Interviewer: The target is the CRISPR type III-B/RAMP module-associated protein Cmr5.

Target sequence: MQTKSQKYAALIYRQVVGDQVARMNEKSRVKYGSWALRLPYLVRRAGLQQALAYVHARSTKERSEGEEAGLILLDHLAHVLGFSNREALLQQVRTADLRTYMRLTREALAALEWYRRFAQSVLKVDHTVAMDAGSDIR

Starting nanobody, numbered sequentially along the chain: QVQLQESGGGLVQAGGSLRLSCAASGNDFRNYILGWYRQAPGKEREFVAGIVAIYPVYADSVKGRFTISRDNAKNTVYLQMNSLKPEDTAVYYCAAFDTSDDKYYWGQGTQVTVSS

Folding the sequences together gives this model.
Amino acid sequence: MQTKSQKYAALIYRQVVGDQVARMNEKSRVKYGSWALRLPYLVRRAGLQQALAYVHARSTKERSEGEEAGLILLDHLAHVLGFSNREALLQQVRTADLRTYMRLTREALAALEWYRRFAQSVLKVDHTVAMDAGSDIR
Amino acid sequence: QVQLQESGGGLVQAGGSLRLSCAASGNDFRNYILGWYRQAPGKEREFVAGIVAIYPVYADSVKGRFTISRDNAKNTVYLQMNSLKPEDTAVYYCAAFDTSDDKYYWGQGTQVTVSS
């Protein structure tokens, strides 16, 4: 029987090596990986709702190359968590009762661990590469 | 530490087939995410196919032509390459991501040359 973590690993690996990410130029790929590195930290510090809203806001306000990378990551996470797209996930997170919110937070963190691991190992993105490509300032 | 050894490369005519094999050392083969990458001269290494547990993943350029499989009893991953094209010419690398230490391990590569 497959564990939930093994299922997440398979789904997320498929996304990370898939065409959406593979078609990204270097700057966009680094931006995607940078969000993957940062998002679990943001969730732990600010909570799920605030972290997802932050990524969404930063990704819709940028006018430079790579602006879509954060939105793609949110769509990828949404699909892993069982939502059709990032809008459905964001809506559920805004309106969920406490029990559902806590479950989604745990599930998101479990999934985000795989995004972080693959950003480093598959995409070869780390803090040094992200900073050199003009990613978000911390 | 994981060591990987590819075999099965060679010269083949366009439209032909090859089967690559990659034998892995170590006791935790079931925990590996296994894959094949390729690098043509003057190009960056690119993803070809991967397998997570039983779930295969393919680059669009090889879908329907290549099949990845694994044999956990033999600690081996395979890439069956059919309907080969000259643009498939590259060095093919086996890769293993060991989920126990988060490290990627690479083989030395095997040359595949598809003549027109």
């Amino acid at each position: 029987m497959q564990t939930k973590s093994q299922k997440y690993a398979a789904l997320i690996y498929r996304q990370v090596v898939g065409d959406q990410v593979a078609r990204m130029n270097e700057k966009s790929r680094v931006k995607y990986g940078s969000w993957a590195l940062r998002l679990p930290y943001l969730v732990r510090r600010a909570g799920l709702q605030q972290a997802l809203a932050y990524v969404h806001a930063r990704s819709t306000k940028e006018r430079s190359e790579g602006e879509e990378a954060g939105l793609i990551l949110l769509d990828h996470l949404a699909h892993v968590l069982g939502f059709s797209n990032r809008e459905a996930l964001l809506q559920q997170v805004r309106t969920a009762d406490l029990r559902t919110y806590m479950r989604l937070t745990r599930e998101a963190l479990a999934a985000l661990e795989w995004y972080r691991r693959f950003a480093q190992s598959v995409l070869k993105v780390d803090h040094t590469v992200a900073m050199d490509a003009g990613s978000d300032i911390r | 530490q994981v060591q990987l050894q590819e075999s099965g490369g060679g010269l083949v005519q366009a439209g032909g087939s090859l089967r690559l094999s990659c034998a892995a050392s170590g006791n935790d083969f079931r925990n590996y995410i296994l894959g094949w990458y390729r690098q043509a001269p003057g190009k960056e290494r690119e993803f070809v196919a991967g397998i997570v547990a039983i779930y295969p993943v393919y680059a669009d350029s090889v879908k329907g032509r290549f099949t990845i499989s694994r044999d956990n009893a033999k600690n081996t991953v395979y890439l069956q390459m059919n309907s080969l094209k000259p643009e498939d010419t590259a060095v093919y690398y086996c890769a293993a991501f060991d989920t126990s230490d988060d490290k990627y391990y690479w083989g030395q590569g095997t040359q595949v040359t598809v003549s027109s």

Designer: All structures and binding effects discussed here are inferred by computation rather than observed.

Interviewer: The first step is Val52Asn, in the binder's CDR2. How does it fare?

Designer: It underperforms the starting design in silico. Val52 rests against the target's Ala9, Ala10 and Tyr13, whereas the asparagine variant has no reliably predicted pose. Those helical residues offer a largely nonpolar surface, which probably suits valine better than an amide that needs hydrogen-bond partners.

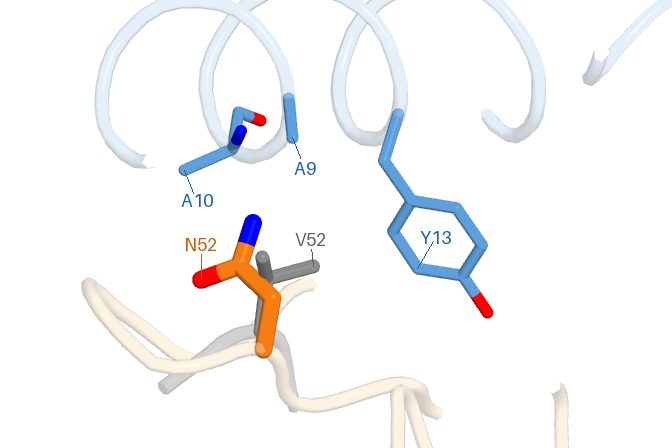
Val52Asn laid onto the earlier pose near Ala9, Ala10 and Tyr13, with the old side chain gray, the new one orange and target residues blue. Here and below, any dashes link polar atoms that lie close in one sampled model; the description keeps to bonds found in a majority of the models.

Interviewer: What about Asp102His, in CDR3?

Designer: This replacement underperforms in silico. Asp102 lies against the target's Arg117 and forms a salt bridge with it. Histidine cannot supply that negative charge, a plausible cause, though the variant's placement is too uncertain to read contacts from.

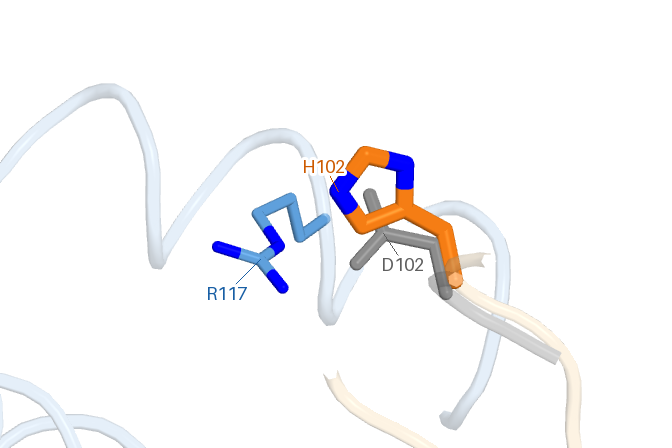
Asp102His laid onto the earlier pose beside the target's Arg117.

Interviewer: And Tyr104Asp, also in CDR3?

Designer: In silico, it underperforms. The binder's tyrosine covers Ser121 and Val122 on a target helix, and with aspartate no dependable pose emerges. A short, charged side chain is presumably a poor substitute for a broad ring against valine.

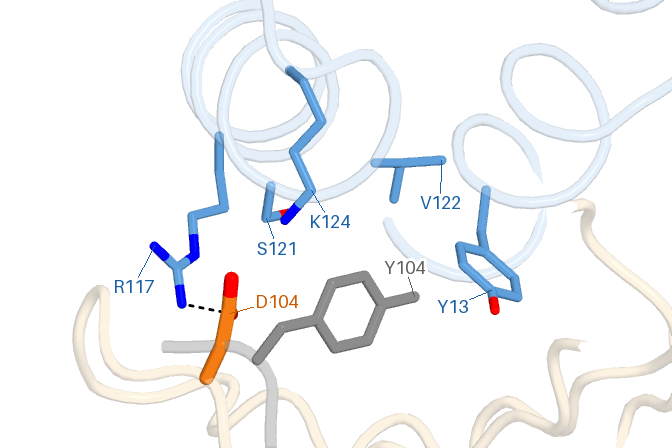
Tyr104Asp with the target's Tyr13, Arg117, Ser121, Val122 and Lys124.

Interviewer: How does Tyr104Pro do?

Designer: Proline also underperforms in silico, and the binding arrangement is again unresolved. Although nonpolar, it has little of tyrosine's reach toward the target's Ser121 and Val122, and it constrains the backbone. Either could contribute.

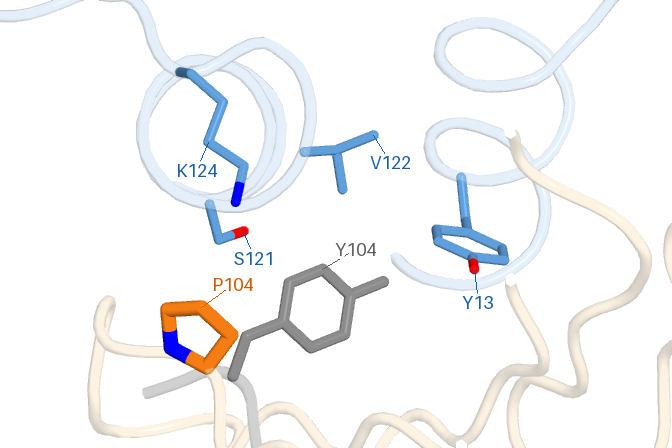
Tyr104Pro with the target's Tyr13, Ser121, Val122 and Lys124.

Interviewer: What happens with Asp102Gln?

Designer: The variant underperforms in silico, so the starting design remains the reference, meaning the best so far. No trustworthy pose is found. Glutamine can form hydrogen bonds but is neutral, which suggests that polarity alone cannot replace aspartate's salt bridge to the target's Arg117.

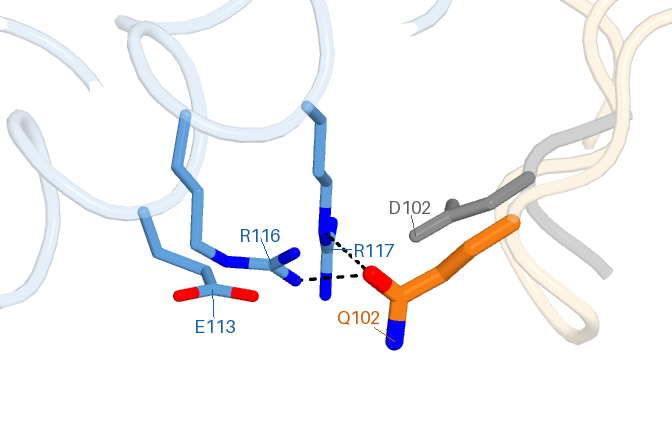
Asp102Gln with the target's Glu113, Arg116 and Arg117.

Interviewer: What does Tyr104Phe do?

Designer: It outperforms the reference in silico and is carried forward. Phenylalanine keeps the contacts with the target's Ser121 and Val122 and, in this model, also touches Tyr13. Removing the hydroxyl while keeping the ring may let it settle more comfortably into these fairly nonpolar surroundings.

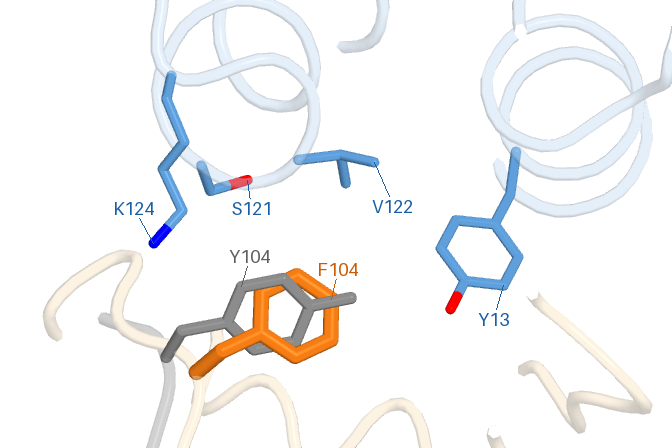
Tyr104Phe with the target's Tyr13, Ser121, Val122 and Lys124.

Interviewer: From that new reference, what about Phe104Lys?

Designer: Lysine underperforms in silico. Where phenylalanine meets the target's Tyr13, Ser121 and Val122, lysine holds no lasting contact. The hydrogen bond from the binder's framework Tyr37 to Tyr13 disappears too. A close approach of like charges, binder Lys63 and target Arg14, is relieved, but apparently that cannot make up for losing the ring.

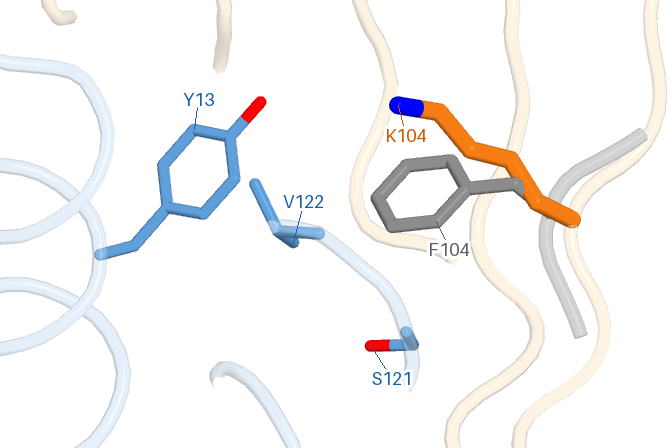
Phe104Lys with the target's Tyr13, Ser121 and Val122.

Interviewer: How does Ala53Tyr, in CDR2, compare?

Designer: This one outperforms in silico, and the reference now carries Tyr104Phe + Ala53Tyr. Alanine only grazes the target's Gln6, while tyrosine is large enough to lie against it. Elsewhere, the backbone of binder Pro56 gains a hydrogen bond to target Arg14, and binder Lys63 no longer crowds that arginine. The benefit may combine local packing with a better-seated loop.

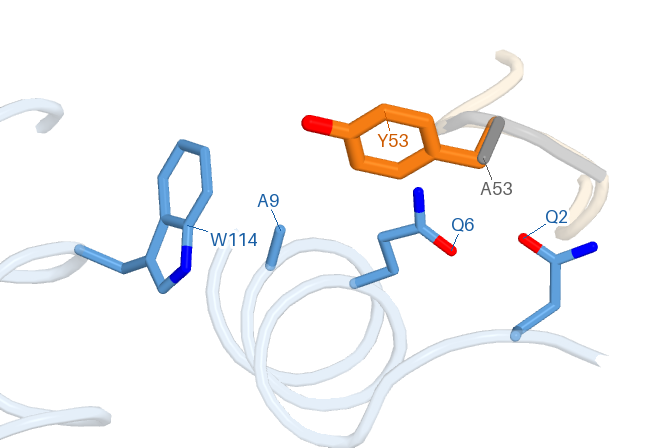
Ala53Tyr with the target's Gln2, Gln6, Ala9 and Trp114.

Interviewer: And Tyr53Arg?

Designer: It underperforms in silico by a wide margin. Arginine still lies against the target's Gln6 and even adds a hydrogen bond to it, while binder Asp60 gains a salt bridge to target Arg14 and binder Val57 reaches Ala10. However, the binder's Val52 loses Tyr13, Pro56 loses its bond to Arg14, and Lys63 again approaches that positive charge. These shifts may outweigh the gains, so added polar bonds need not mean a better design.

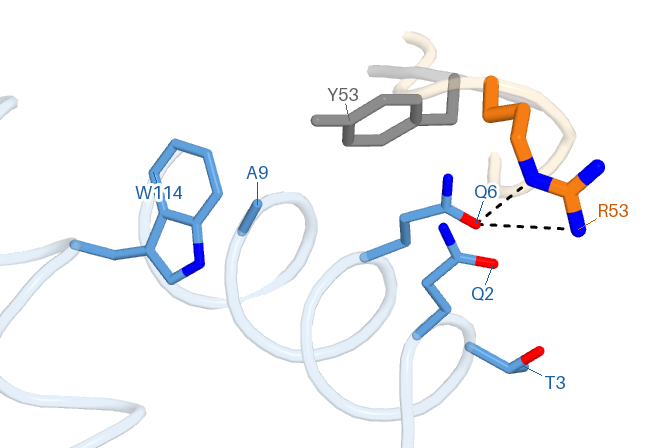
Tyr53Arg with the target's Gln2, Thr3, Gln6, Ala9 and Trp114.

Interviewer: What comes of Tyr55Trp, in the same loop?

Designer: Tryptophan outperforms tyrosine in silico and joins the reference. It retains the contacts with the target's Gln2, Lys7 and Ala10 and extends to Gln6. The larger ring system probably covers more of this helix, including the nonpolar stems of its polar side chains. In the framework, binder Asp60 also comes into contact with target Asp19, hardly an obvious benefit since both are negative.

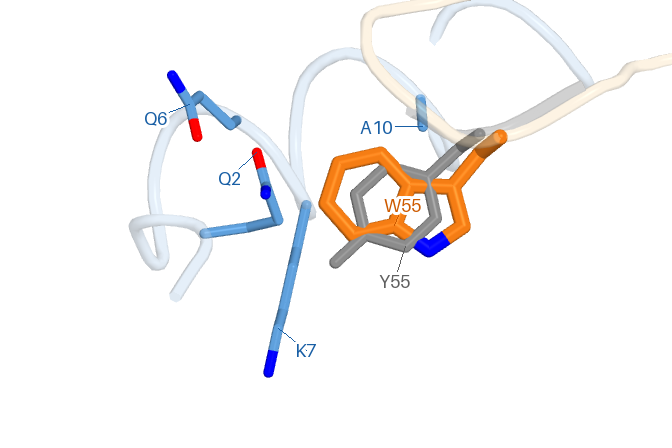
Tyr55Trp with the target's Gln2, Gln6, Lys7 and Ala10.

Interviewer: Does Arg30Ser, in CDR1, change anything?

Designer: It performs about level with the reference in silico and is not kept. Neither arginine nor serine maintains contact with the target, which likely explains why size and charge matter little here.

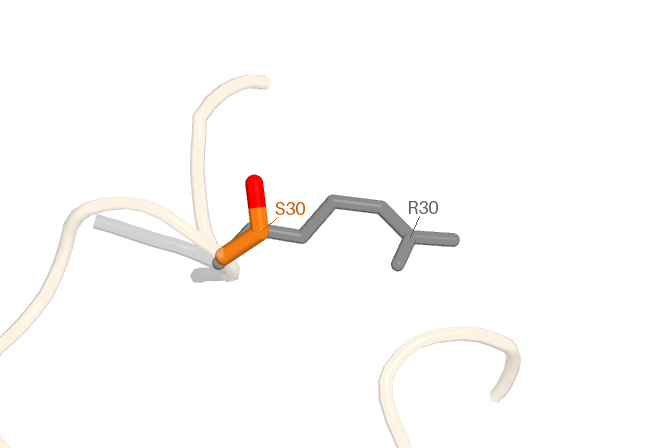
Arg30Ser, with no target residue close enough to be drawn.

Interviewer: And Tyr32Leu, nearby?

Designer: In silico the result is essentially a tie, so Tyr32 stays. Neither side chain engages the target persistently. The contact between binder Asp60 and target Asp19 drops out with no evident cost, suggesting it contributes little.

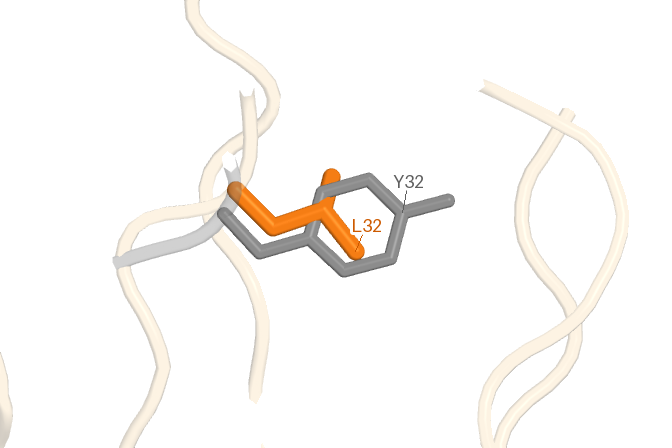
Tyr32Leu, with no target residue near enough to show.

Interviewer: What is the outcome of Asp102Tyr?

Designer: It underperforms the reference in silico. Tyrosine still leans on the target's Arg117, but the salt bridge is gone, as is the backbone hydrogen bond from binder Thr99 to that arginine. Together with histidine and glutamine, this points to the negative charge as what position 102 needs.

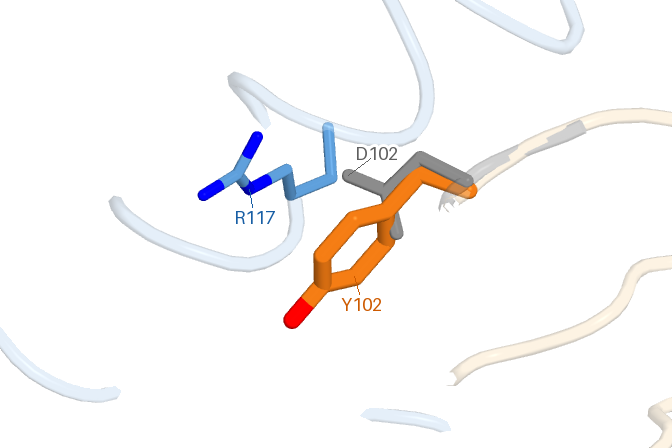
Asp102Tyr beside the target's Arg117.

Interviewer: How about Trp55Glu?

Designer: Glutamate underperforms in silico. It keeps the target's Gln2 and Ala10 but gives up Gln6 and Lys7, and the binder's Asp60 parts from target Asp19. An acid might be expected to pair with Lys7, yet no salt bridge appears. Broad ring coverage seems more useful here than an opposite charge.

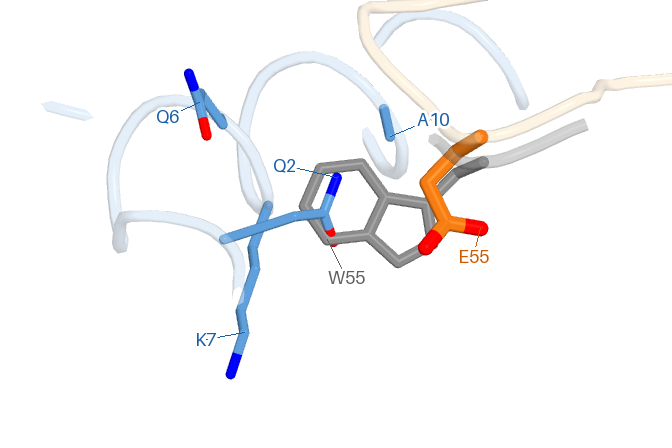
Trp55Glu with the target's Gln2, Gln6, Lys7 and Ala10.

Interviewer: What does Tyr53Asp give?

Designer: A variant that underperforms heavily in silico. Aspartate scarcely reaches the target's Gln6, and its neighbours loosen too: binder Ile54 loses Gln2 and Trp55 loses Gln6. The contact of binder Asp60 with target Asp19 also goes. Tyr53 may therefore help hold the surrounding loop against the target.

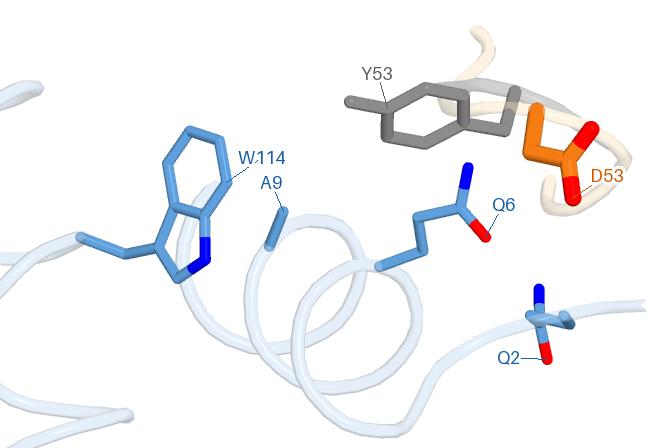
Tyr53Asp with the target's Gln2, Gln6, Ala9 and Trp114.

Interviewer: And Phe97Ser, in CDR3?

Designer: It underperforms sharply in silico. Phe97 nestles against the target's Phe118 and Ser121, while the serine variant cannot be placed with confidence. Trading a large hydrophobic ring for a small polar group probably leaves that patch uncovered.

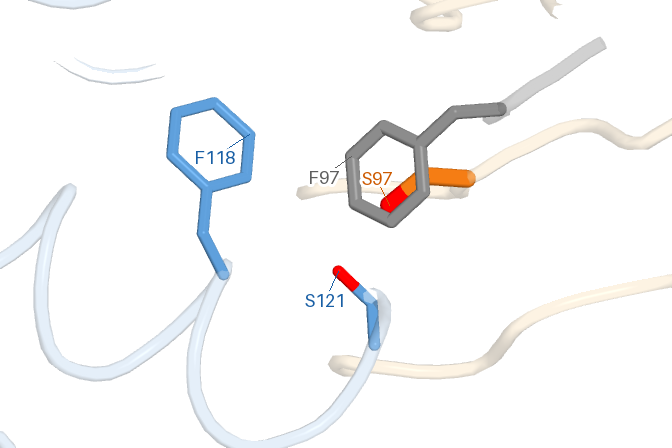
Phe97Ser with the target's Phe118 and Ser121.

Interviewer: How does Tyr53Lys fare?

Designer: In silico, lysine underperforms by a large margin. It still contacts the target's Gln6, but binder Ile54 loses Gln2 and Trp55 loses Lys7. As with arginine, reaching Gln6 is not enough, and a flexible, charged chain seems unable to support the loop as the ring does.

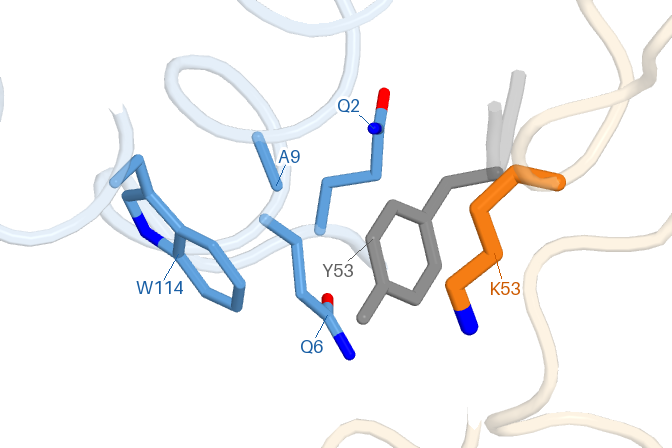
Tyr53Lys with the target's Gln2, Gln6, Ala9 and Trp114.

Interviewer: What about Tyr53Leu?

Designer: Leucine greatly underperforms in silico. There is no credible pose to compare with tyrosine's contact on the target's Gln6, so contacts cannot explain the result. Since leucine is uncharged, charge alone cannot account for the losses at this position. Tyrosine's flat ring, or perhaps its hydroxyl, may be what matters.

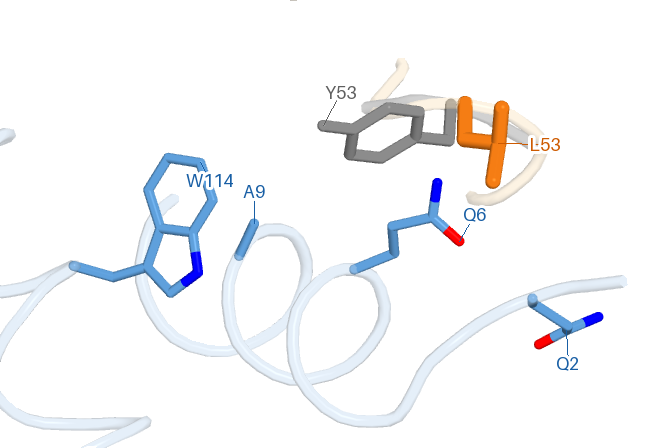
Tyr53Leu with the target's Gln2, Gln6, Ala9 and Trp114.

Interviewer: Which design comes out best overall?

Designer: The one carrying Ala53Tyr + Tyr55Trp + Tyr104Phe. It far outperforms the starting nanobody in silico, although its predicted interface is only moderately confident. Phe104 keeps the target's Ser121 and Val122 there, but its earlier contact with Tyr13 does not persist.

Its sequence is: QVQLQESGGGLVQAGGSLRLSCAASGNDFRNYILGWYRQAPGKEREFVAGIVYIWPVYADSVKGRFTISRDNAKNTVYLQMNSLKPEDTAVYYCAAFDTSDDKFYWGQGTQVTVSS

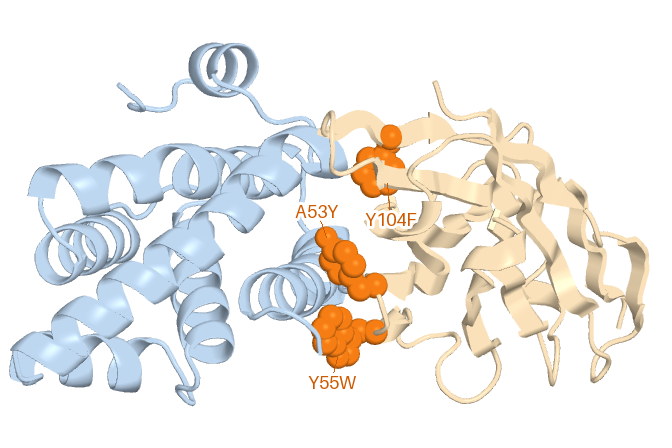
The whole final complex, with the target pale blue, the binder pale orange and side chains that differ from the start as orange spheres.

Interviewer: What does this target want from a binder?

Designer: The predictions favor aromatic and nonpolar side chains across a mostly helical surface, with a well-placed acid. In CDR2, they favor tyrosine at 53 against the target's Gln6, tryptophan at 55 across Gln2, Gln6, Lys7 and Ala10, and valine at 52 on Ala9, Ala10 and Tyr13. In CDR3, they favor phenylalanine at 97 against Phe118 and Ser121, phenylalanine at 104 against Ser121 and Val122, and aspartate at 102 paired with Arg117.

The binder's Ile33, Tyr37 and Phe47 also meet the target's Tyr13, while binder Pro56 and Val57 engage Arg14, and Thr99 engages Trp114 and Arg117. No step replaces these, so their preferences are unknown. Binder positions 30 and 32 appear tolerant.

The predictions argue against asparagine at 52, charges at 53, 55 or 104, leucine at 53, serine at 97, proline at 104, and removing the negative charge at 102.